The target is a DUF4262 domain-containing protein from the Bacteroidota/Chlorobiota group.

Target sequence: MSLGSGKHIVKEIEGVRCTILESGITEDRMKFLKSIMEHNGYTVKFTKEAKKSEDLPDTFMIGVTDIVFNPVIAVYERQLRTHDNKILTAPYWKQQTDESKGWYWKFNPQ

Starting binder sequence: SERQRRKAEQVYRDIEKELEKAIKEVKRLAEEGKISEKIPKRYERLAEESLRRLEAILKHGFDLYEFYNLLDKTMDRLNSLVNEALAAQ

The two are predicted to dock like this:
């Protein structure tokens, strides 16, 4: 799992141009990203995506109004902080850990 | 820009130091019997190969997005190697 698709995508959400962080994601994932990005001073926009069938689960698209934002650069240049103001690392962004120890490597014990 | 390249070089040096610490931890896991004794050398070889590729990008036609995408994919591969070994015991 990577931090980005390799493409910078700008779309309008509620009439505002946004850099798209992620799309097709769950509500819980969207809320996580919204919370951490707002903590870091970004203006967040999100929308529930149209679905082709009511049988499909809800998905969301989320972005920030900073049209030059790039998640992989922000994370590895240590520009972001967790809610307890530790360096936000790639495993934390990917929700592979809930620990804020500033490690870019993380091994999960069984 | 050259400013971006210099920042990426600083990130490269920081990650290099982080991987030195990670290698020590991978060796400890193997010594404790939590992963196969073959894993530390595989981890170290993958890390060294990846660092060489990242350094080549810094030196030859630096592309900011190429550098950071490779860095992230490298860290993913390294973490997966150990996490899969831990799951297998």

Every structure and binding effect described here is computed rather than measured.

## Step 1: D76Y+N79S

With D76Y+N79S, both in helix 3, the binder is predicted to bind far worse than the starting design. Its Asp76 forms a salt bridge with target Lys94, whereas the neutral tyrosine rests against target Gln96. Binder Asn79 hydrogen-bonds to the backbone of target Lys106, while the shorter serine only grazes target Tyr104. Either lost polar contact could account for the drop.

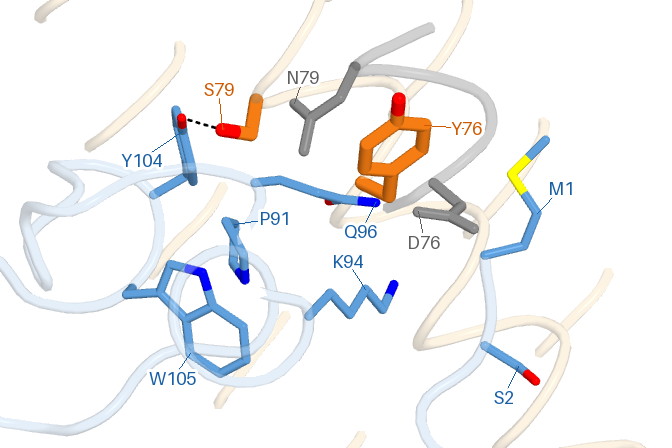
D76Y+N79S near target Lys94, Gln96 and Tyr104, with old side chains gray, new ones orange and target residues blue. The close-ups each come from a single predicted structure, whose polar contacts are dashed; the text follows the consensus of the predictions, so the two can differ.

## Step 2: K7A+D72N

K7A+D72N comes out far behind the start in the prediction. In helix 1, alanine gives up most of binder Lys7's contact with target Glu77. In helix 3, asparagine still hydrogen-bonds to target Tyr76, but Asp72's salt bridge to target Lys94 becomes a hydrogen bond, and its bond to the backbone of target Leu3 disappears. The two side chains are similar in shape, so the carboxylate itself may matter.

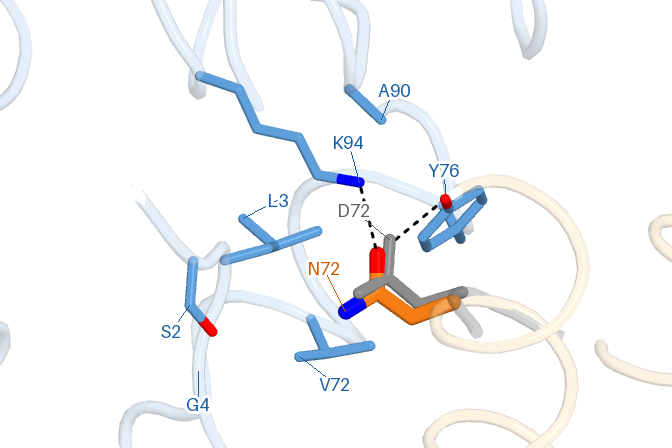
D72N with target Leu3, Val72, Tyr76 and Lys94.

## Step 3: K7S+V11T

Predicted binding is weaker than at the start with K7S+V11T in helix 1. Binder Ser7 manages a hydrogen bond to target Glu77 but offers no complementary charge. Binder Val11 lies against target Tyr76 and Glu77, and the more polar threonine retains only the tyrosine contact.

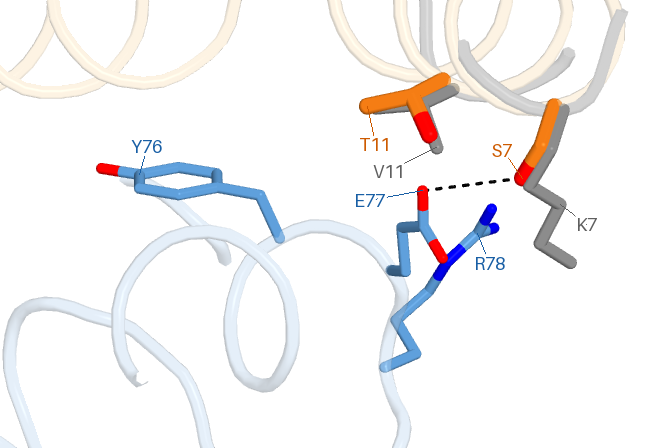
K7S+V11T beside target Tyr76, Glu77 and Arg78.

## Step 4: Y68L+D76A

The helix 3 pair Y68L+D76A is computed to be strongly unfavorable against the start. Binder Tyr68 normally spreads across target Val72, Ile73, Tyr76 and Glu77 and hydrogen-bonds to that glutamate. Leucine has neither ring nor hydroxyl, and alanine cannot reproduce Asp76's salt bridge to target Lys94. The variant cannot be placed reliably, so these explanations rest on the old contacts.

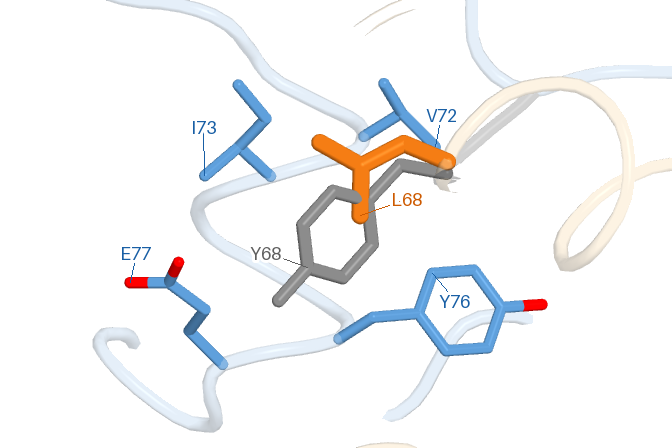
Y68L, with the variant laid onto the earlier design's pose, near target Val72, Ile73, Tyr76 and Glu77.

## Step 5: L64F+L86M

L64F+L86M, at opposite ends of helix 3, is expected to give a weaker binder than the start. Binder Phe64 meets target Ile73 as the leucine does. At binder position 86, both side chains merely brush target Phe107 and Asn108, and methionine loses a faint touch on target Gln110. Such small contact changes do not explain the result.

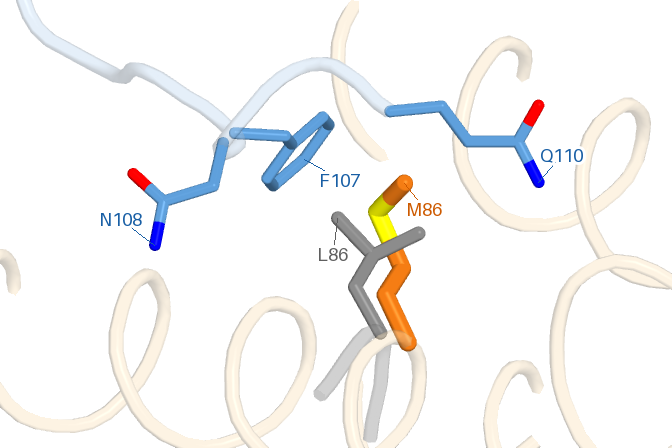
L86M near target Phe107, Asn108 and Gln110.

## Step 6: Y68I+L71I

Y68I+L71I is predicted to bind far worse than the start. Both original helix 3 residues lean on target Tyr76, and the variant has no trustworthy placement. Losing Tyr68's ring and its hydrogen bond to target Glu77 is again a plausible cause, though the β-branched isoleucines may also suit this stretch of helix poorly.

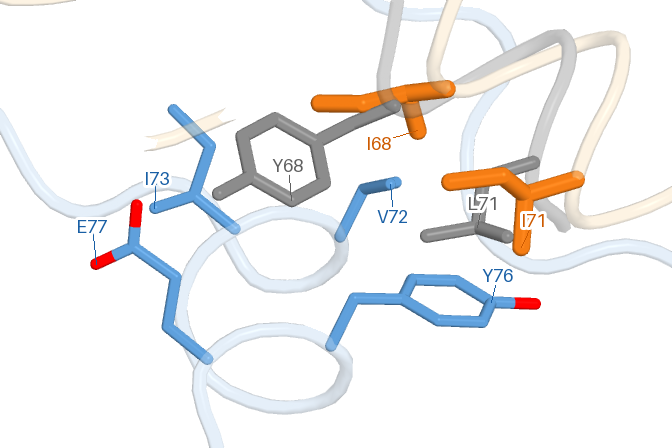
Y68I+L71I with target Val72, Ile73, Tyr76 and Glu77.

## Step 7: Y65S+L71Y

The prediction puts Y65S+L71Y, also in helix 3, far behind the start. Binder Tyr65 touches target Asn70 and hydrogen-bonds to the backbone of target Gly6, a reach serine probably lacks. Tyrosine in place of binder Leu71 could crowd target Tyr76. The modelled complex is too uncertain to confirm either idea.

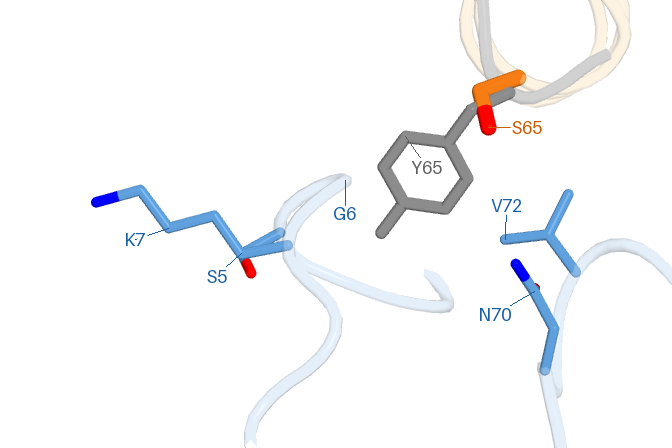
Y65S near target Gly6, Asn70 and Val72.

## Step 8: K7R+K21E

K7R+K21E in helix 1 is predicted to bind better than the start and becomes the current lead. Binder Arg7 keeps the lysine's contact with target Glu77 and adds a salt bridge, for which its guanidinium is well shaped. Binder Lys21 only skims target Trp105, whereas Glu21 settles against target Trp103.

Elsewhere, binder Tyr65 gains contact with target Ile73, and binder Asn79 with target Lys106. The salt bridge is an attractive explanation, but neither replacement is tested alone.

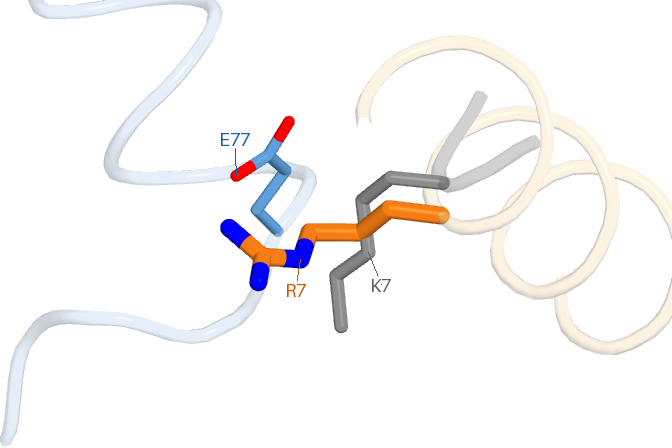
K7R beside target Glu77.

## Step 9: Y43F+L64F

Against the current lead, predicted binding is much weaker with Y43F+L64F. Tyr43, in helix 2, sits against target Phe107, and without the hydroxyl the ring hardly reaches it. Binder Phe64 keeps the contact with target Ile73. In helix 1, Leu19 picks up target Trp105, but Glu18 loses its contact with target Trp103 and its backbone-mediated hydrogen bonds with Tyr104 and Trp105. This suggests a disturbed fit to the target's aromatic loop.

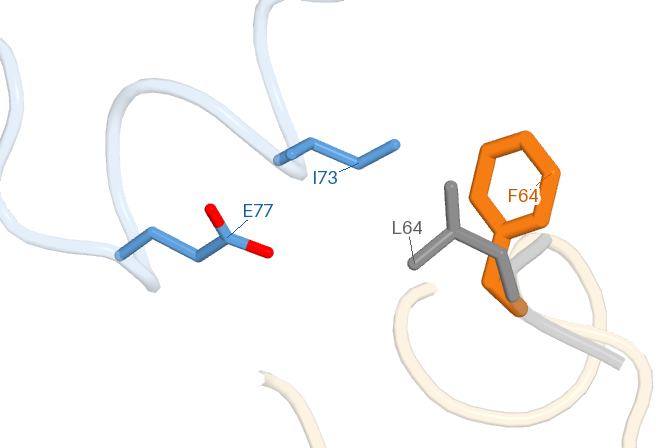
L64F with target Ile73 and Glu77.

## Step 10: E21I+L64W

E21I+L64W comes out behind the current lead in the prediction. Binder Ile21 preserves the contact with target Trp103, and Trp64 keeps target Ile73 while adding contact and a hydrogen bond with target Glu77. The contacts offer no clear reason for the decline, although a large ring may be awkward at position 64.

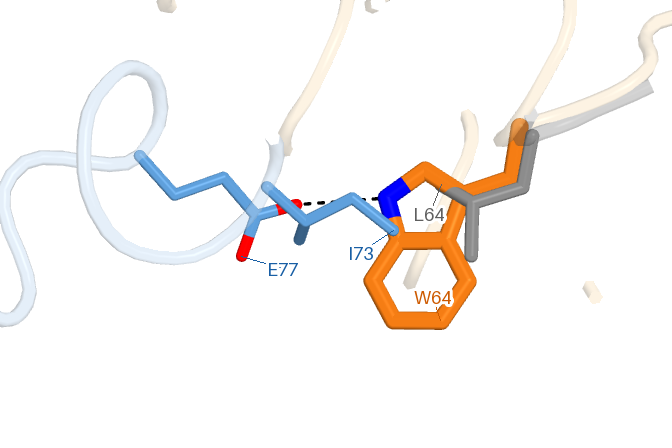
L64W next to target Ile73 and Glu77.

## Step 11: L29M+N79S

L29M+N79S is computed to be unfavorable relative to the current lead. In helix 1, Met29 touches target Phe107 just as leucine does. Binder Asn79 lies along target Trp105 and Lys106 and bonds to the latter's backbone, while serine makes only glancing contacts. Binder Tyr68 and Asp72 also let go of target Val72. As in step 1, serine seems too short for the backbone bond.

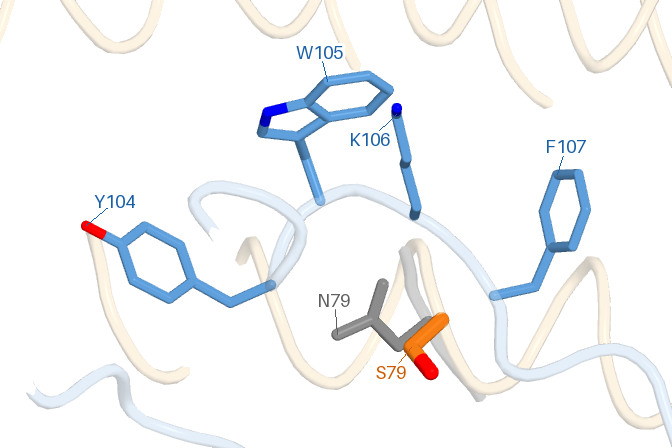
N79S alongside target Tyr104, Trp105, Lys106 and Phe107.

## Step 12: E21N+Y43F

The E21N+Y43F variant is expected to be a weaker binder than the current lead. Binder Asn21 loses Glu21's hold on target Trp103, although Phe43 this time stays against target Phe107. Binder Glu25 comes away from target Trp105 and Phe107, and binder Glu18 loses its backbone hydrogen bond to that tryptophan. A looser fit between helix 1 and the loop may be responsible.

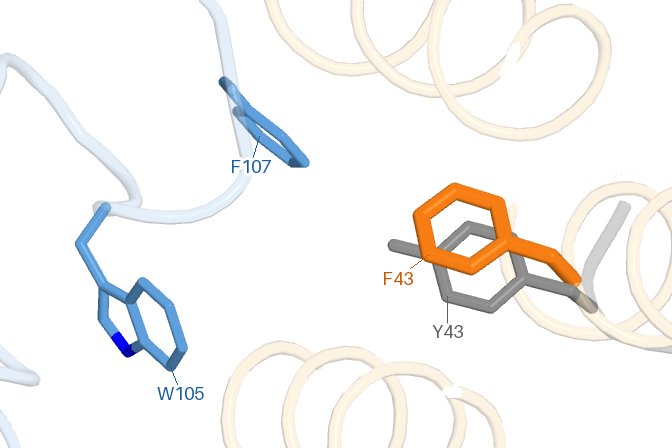
Y43F near target Trp105 and Phe107.

## Step 13: K41A+L64I

K41A+L64I comes out ahead of the current lead in the prediction and takes its place, retaining K7R+K21E. Position 41, in helix 2, has no persistent target contact as lysine or alanine. Binder Ile64 meets target Ile73, as Leu64 does, so the contacts leave the gain unexplained. Alanine may stabilize its helix, or isoleucine may fit the hydrophobic surface more neatly, and this step cannot separate the two.

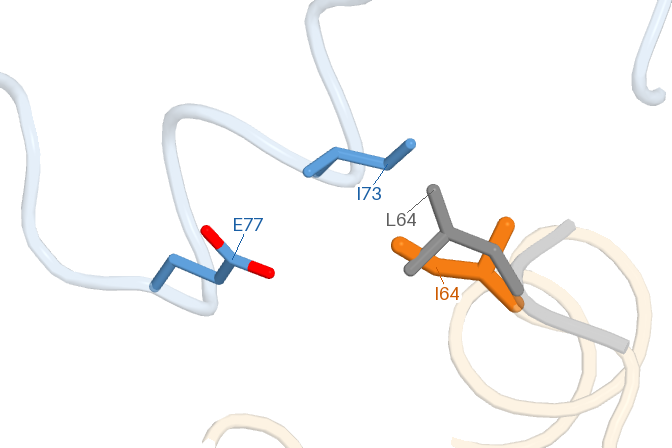
L64I beside target Ile73 and Glu77.

## Step 14: E21P+Y43D

With E21P+Y43D, the design is predicted to bind far worse than the current lead. There, binder Glu21 only grazes target Trp105 and binder Tyr43 rests on target Phe107, while neither replacement holds a steady contact. Proline probably distorts helix 1, consistent with binder Asp14, Glu25 and Val26 losing packing against target Arg78, Trp105 and Phe107, respectively. Aspartate is also a poor partner for a phenyl ring.

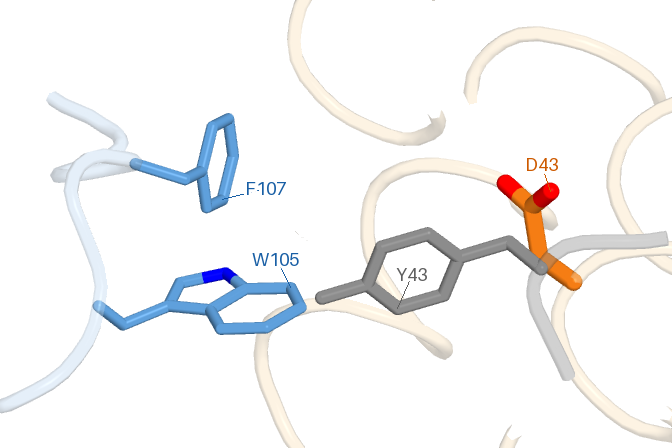
Y43D with target Trp105 and Phe107.

## Step 15: V26L+Y43E

Predicted binding is weaker for V26L+Y43E than for the current lead. Leu26 in helix 1 maintains valine's contact with target Phe107, but binder Glu43 loses the tyrosine's, again suggesting that an acid is unsuitable here. Binder Glu18 trades its salt bridge to target Arg78 for a hydrogen bond to the backbone of target Trp103, and binder Asn83 releases the backbone of target Lys106.

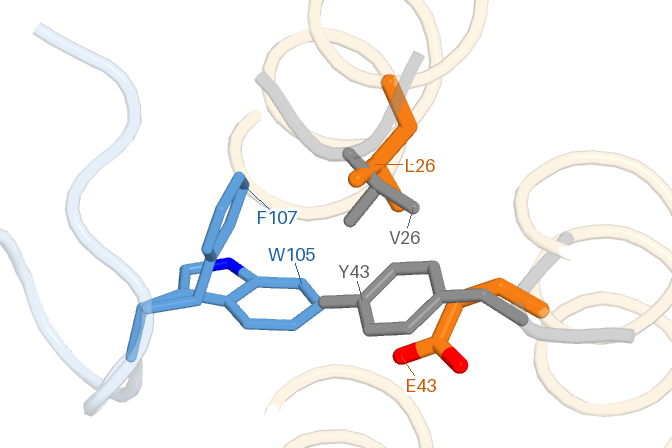
V26L+Y43E near target Trp105 and Phe107.

## Step 16: N79Q+N83H

N79Q+N83H in helix 3 is computed to be strongly unfavorable against the current lead. Binder Gln79 retains the hydrogen bond to the backbone of target Lys106 and adds one to target Gln96, but no longer nestles against the loop. Binder Asn83 bonds to the backbone of target Lys106 and Asn108 and touches Phe107, all of which histidine forfeits. Asparagine's compact amide appears well matched to this exposed backbone.

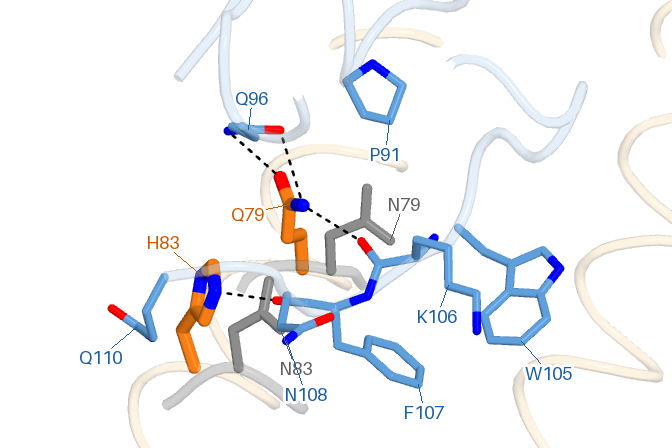
N79Q+N83H with target Gln96, Trp105, Lys106, Phe107 and Asn108.

## Step 17: D14N+V26A

The prediction places D14N+V26A, both in helix 1, behind the current lead. Binder Ala26 still reaches target Phe107, but neutral Asn14 loses Asp14's packing and salt bridge with target Arg78. Binder Glu18 loses its bridge to the same arginine. Helix 1 gains contacts with target Trp105 while shedding others with Tyr76 and Tyr104, an exchange that apparently does not repay the lost charge pairing.

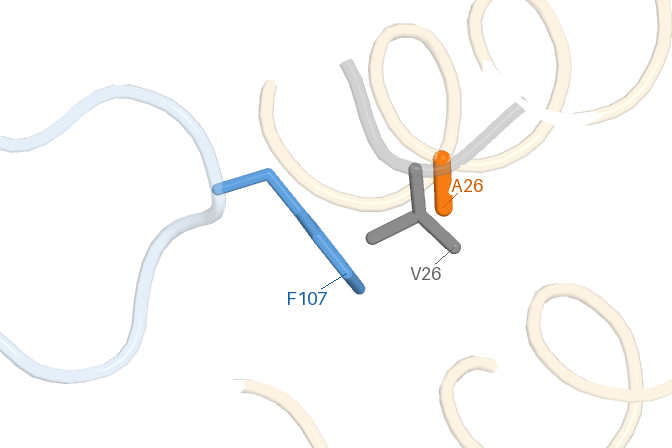
V26A near target Phe107, with the old binder laid onto the new pose.

## Step 18: D14V+V82W

D14V+V82W is expected to yield a weaker binder than the current lead. Binder Val14 scarcely meets target Arg78 and cannot form the aspartate's salt bridge. In helix 3, Val82 lies against target Phe107, whereas tryptophan contacts target Asn108. Its bulk may displace the loop, since binder Tyr43 loses target Phe107 and binder Asn79 loses both target Trp105 and its bond to the Lys106 backbone.

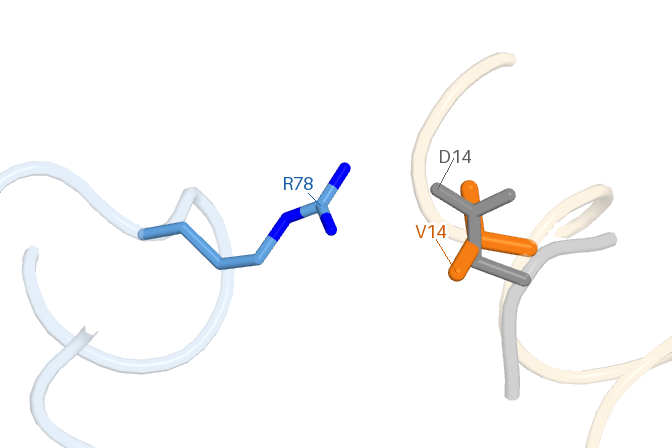
D14V beside target Arg78.

## The final design

The best design in the predictions comes from step 13. It carries K7R+K21E+K41A+L64I, is expected to bind more strongly than the start, and has a confidently modelled interface.

Final binder sequence: SERQRRRAEQVYRDIEKELEEAIKEVKRLAEEGKISEKIPARYERLAEESLRRLEAILKHGFDIYEFYNLLDKTMDRLNSLVNEALAAQ

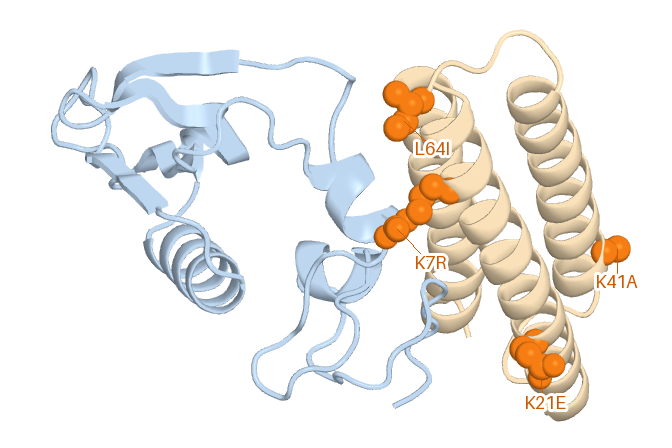
The whole final complex, with the target pale blue, the binder pale orange and side chains that differ from the start as orange spheres.

## What the target wants

The predictions favor complementary charges around a hydrophobic center, although paired replacements make each single-position preference an inference. Binder Arg7 pairs with target Glu77, binder Asp14 and Glu18 with target Arg78, and binder Asp72 and Asp76 with target Lys94. Between them, binder Val11, Tyr68, Leu71 and Met75 surround target Tyr76, with the binder's tyrosine supplying both a broad ring and a hydrogen bond. Target Ile73 appears to prefer an aliphatic neighbor such as isoleucine at binder position 64.

The target's aromatic loop is best served in these models by nonpolar surface for its rings and short amides for its backbone. Binder Ala22 and Met75 meet target Trp105, and binder Val26, Tyr43, Val82 and Leu86 gather around target Phe107, while binder Asn79 and Asn83 provide the amides.

The predictions argue against neutralizing the binder's salt-bridging residues, exchanging Tyr68 for an aliphatic side chain, or changing the size of those asparagines. They also disfavor designs with aromatic bulk at binder positions 64 or 82, phenylalanine or an acid at 43, or proline within helix 1.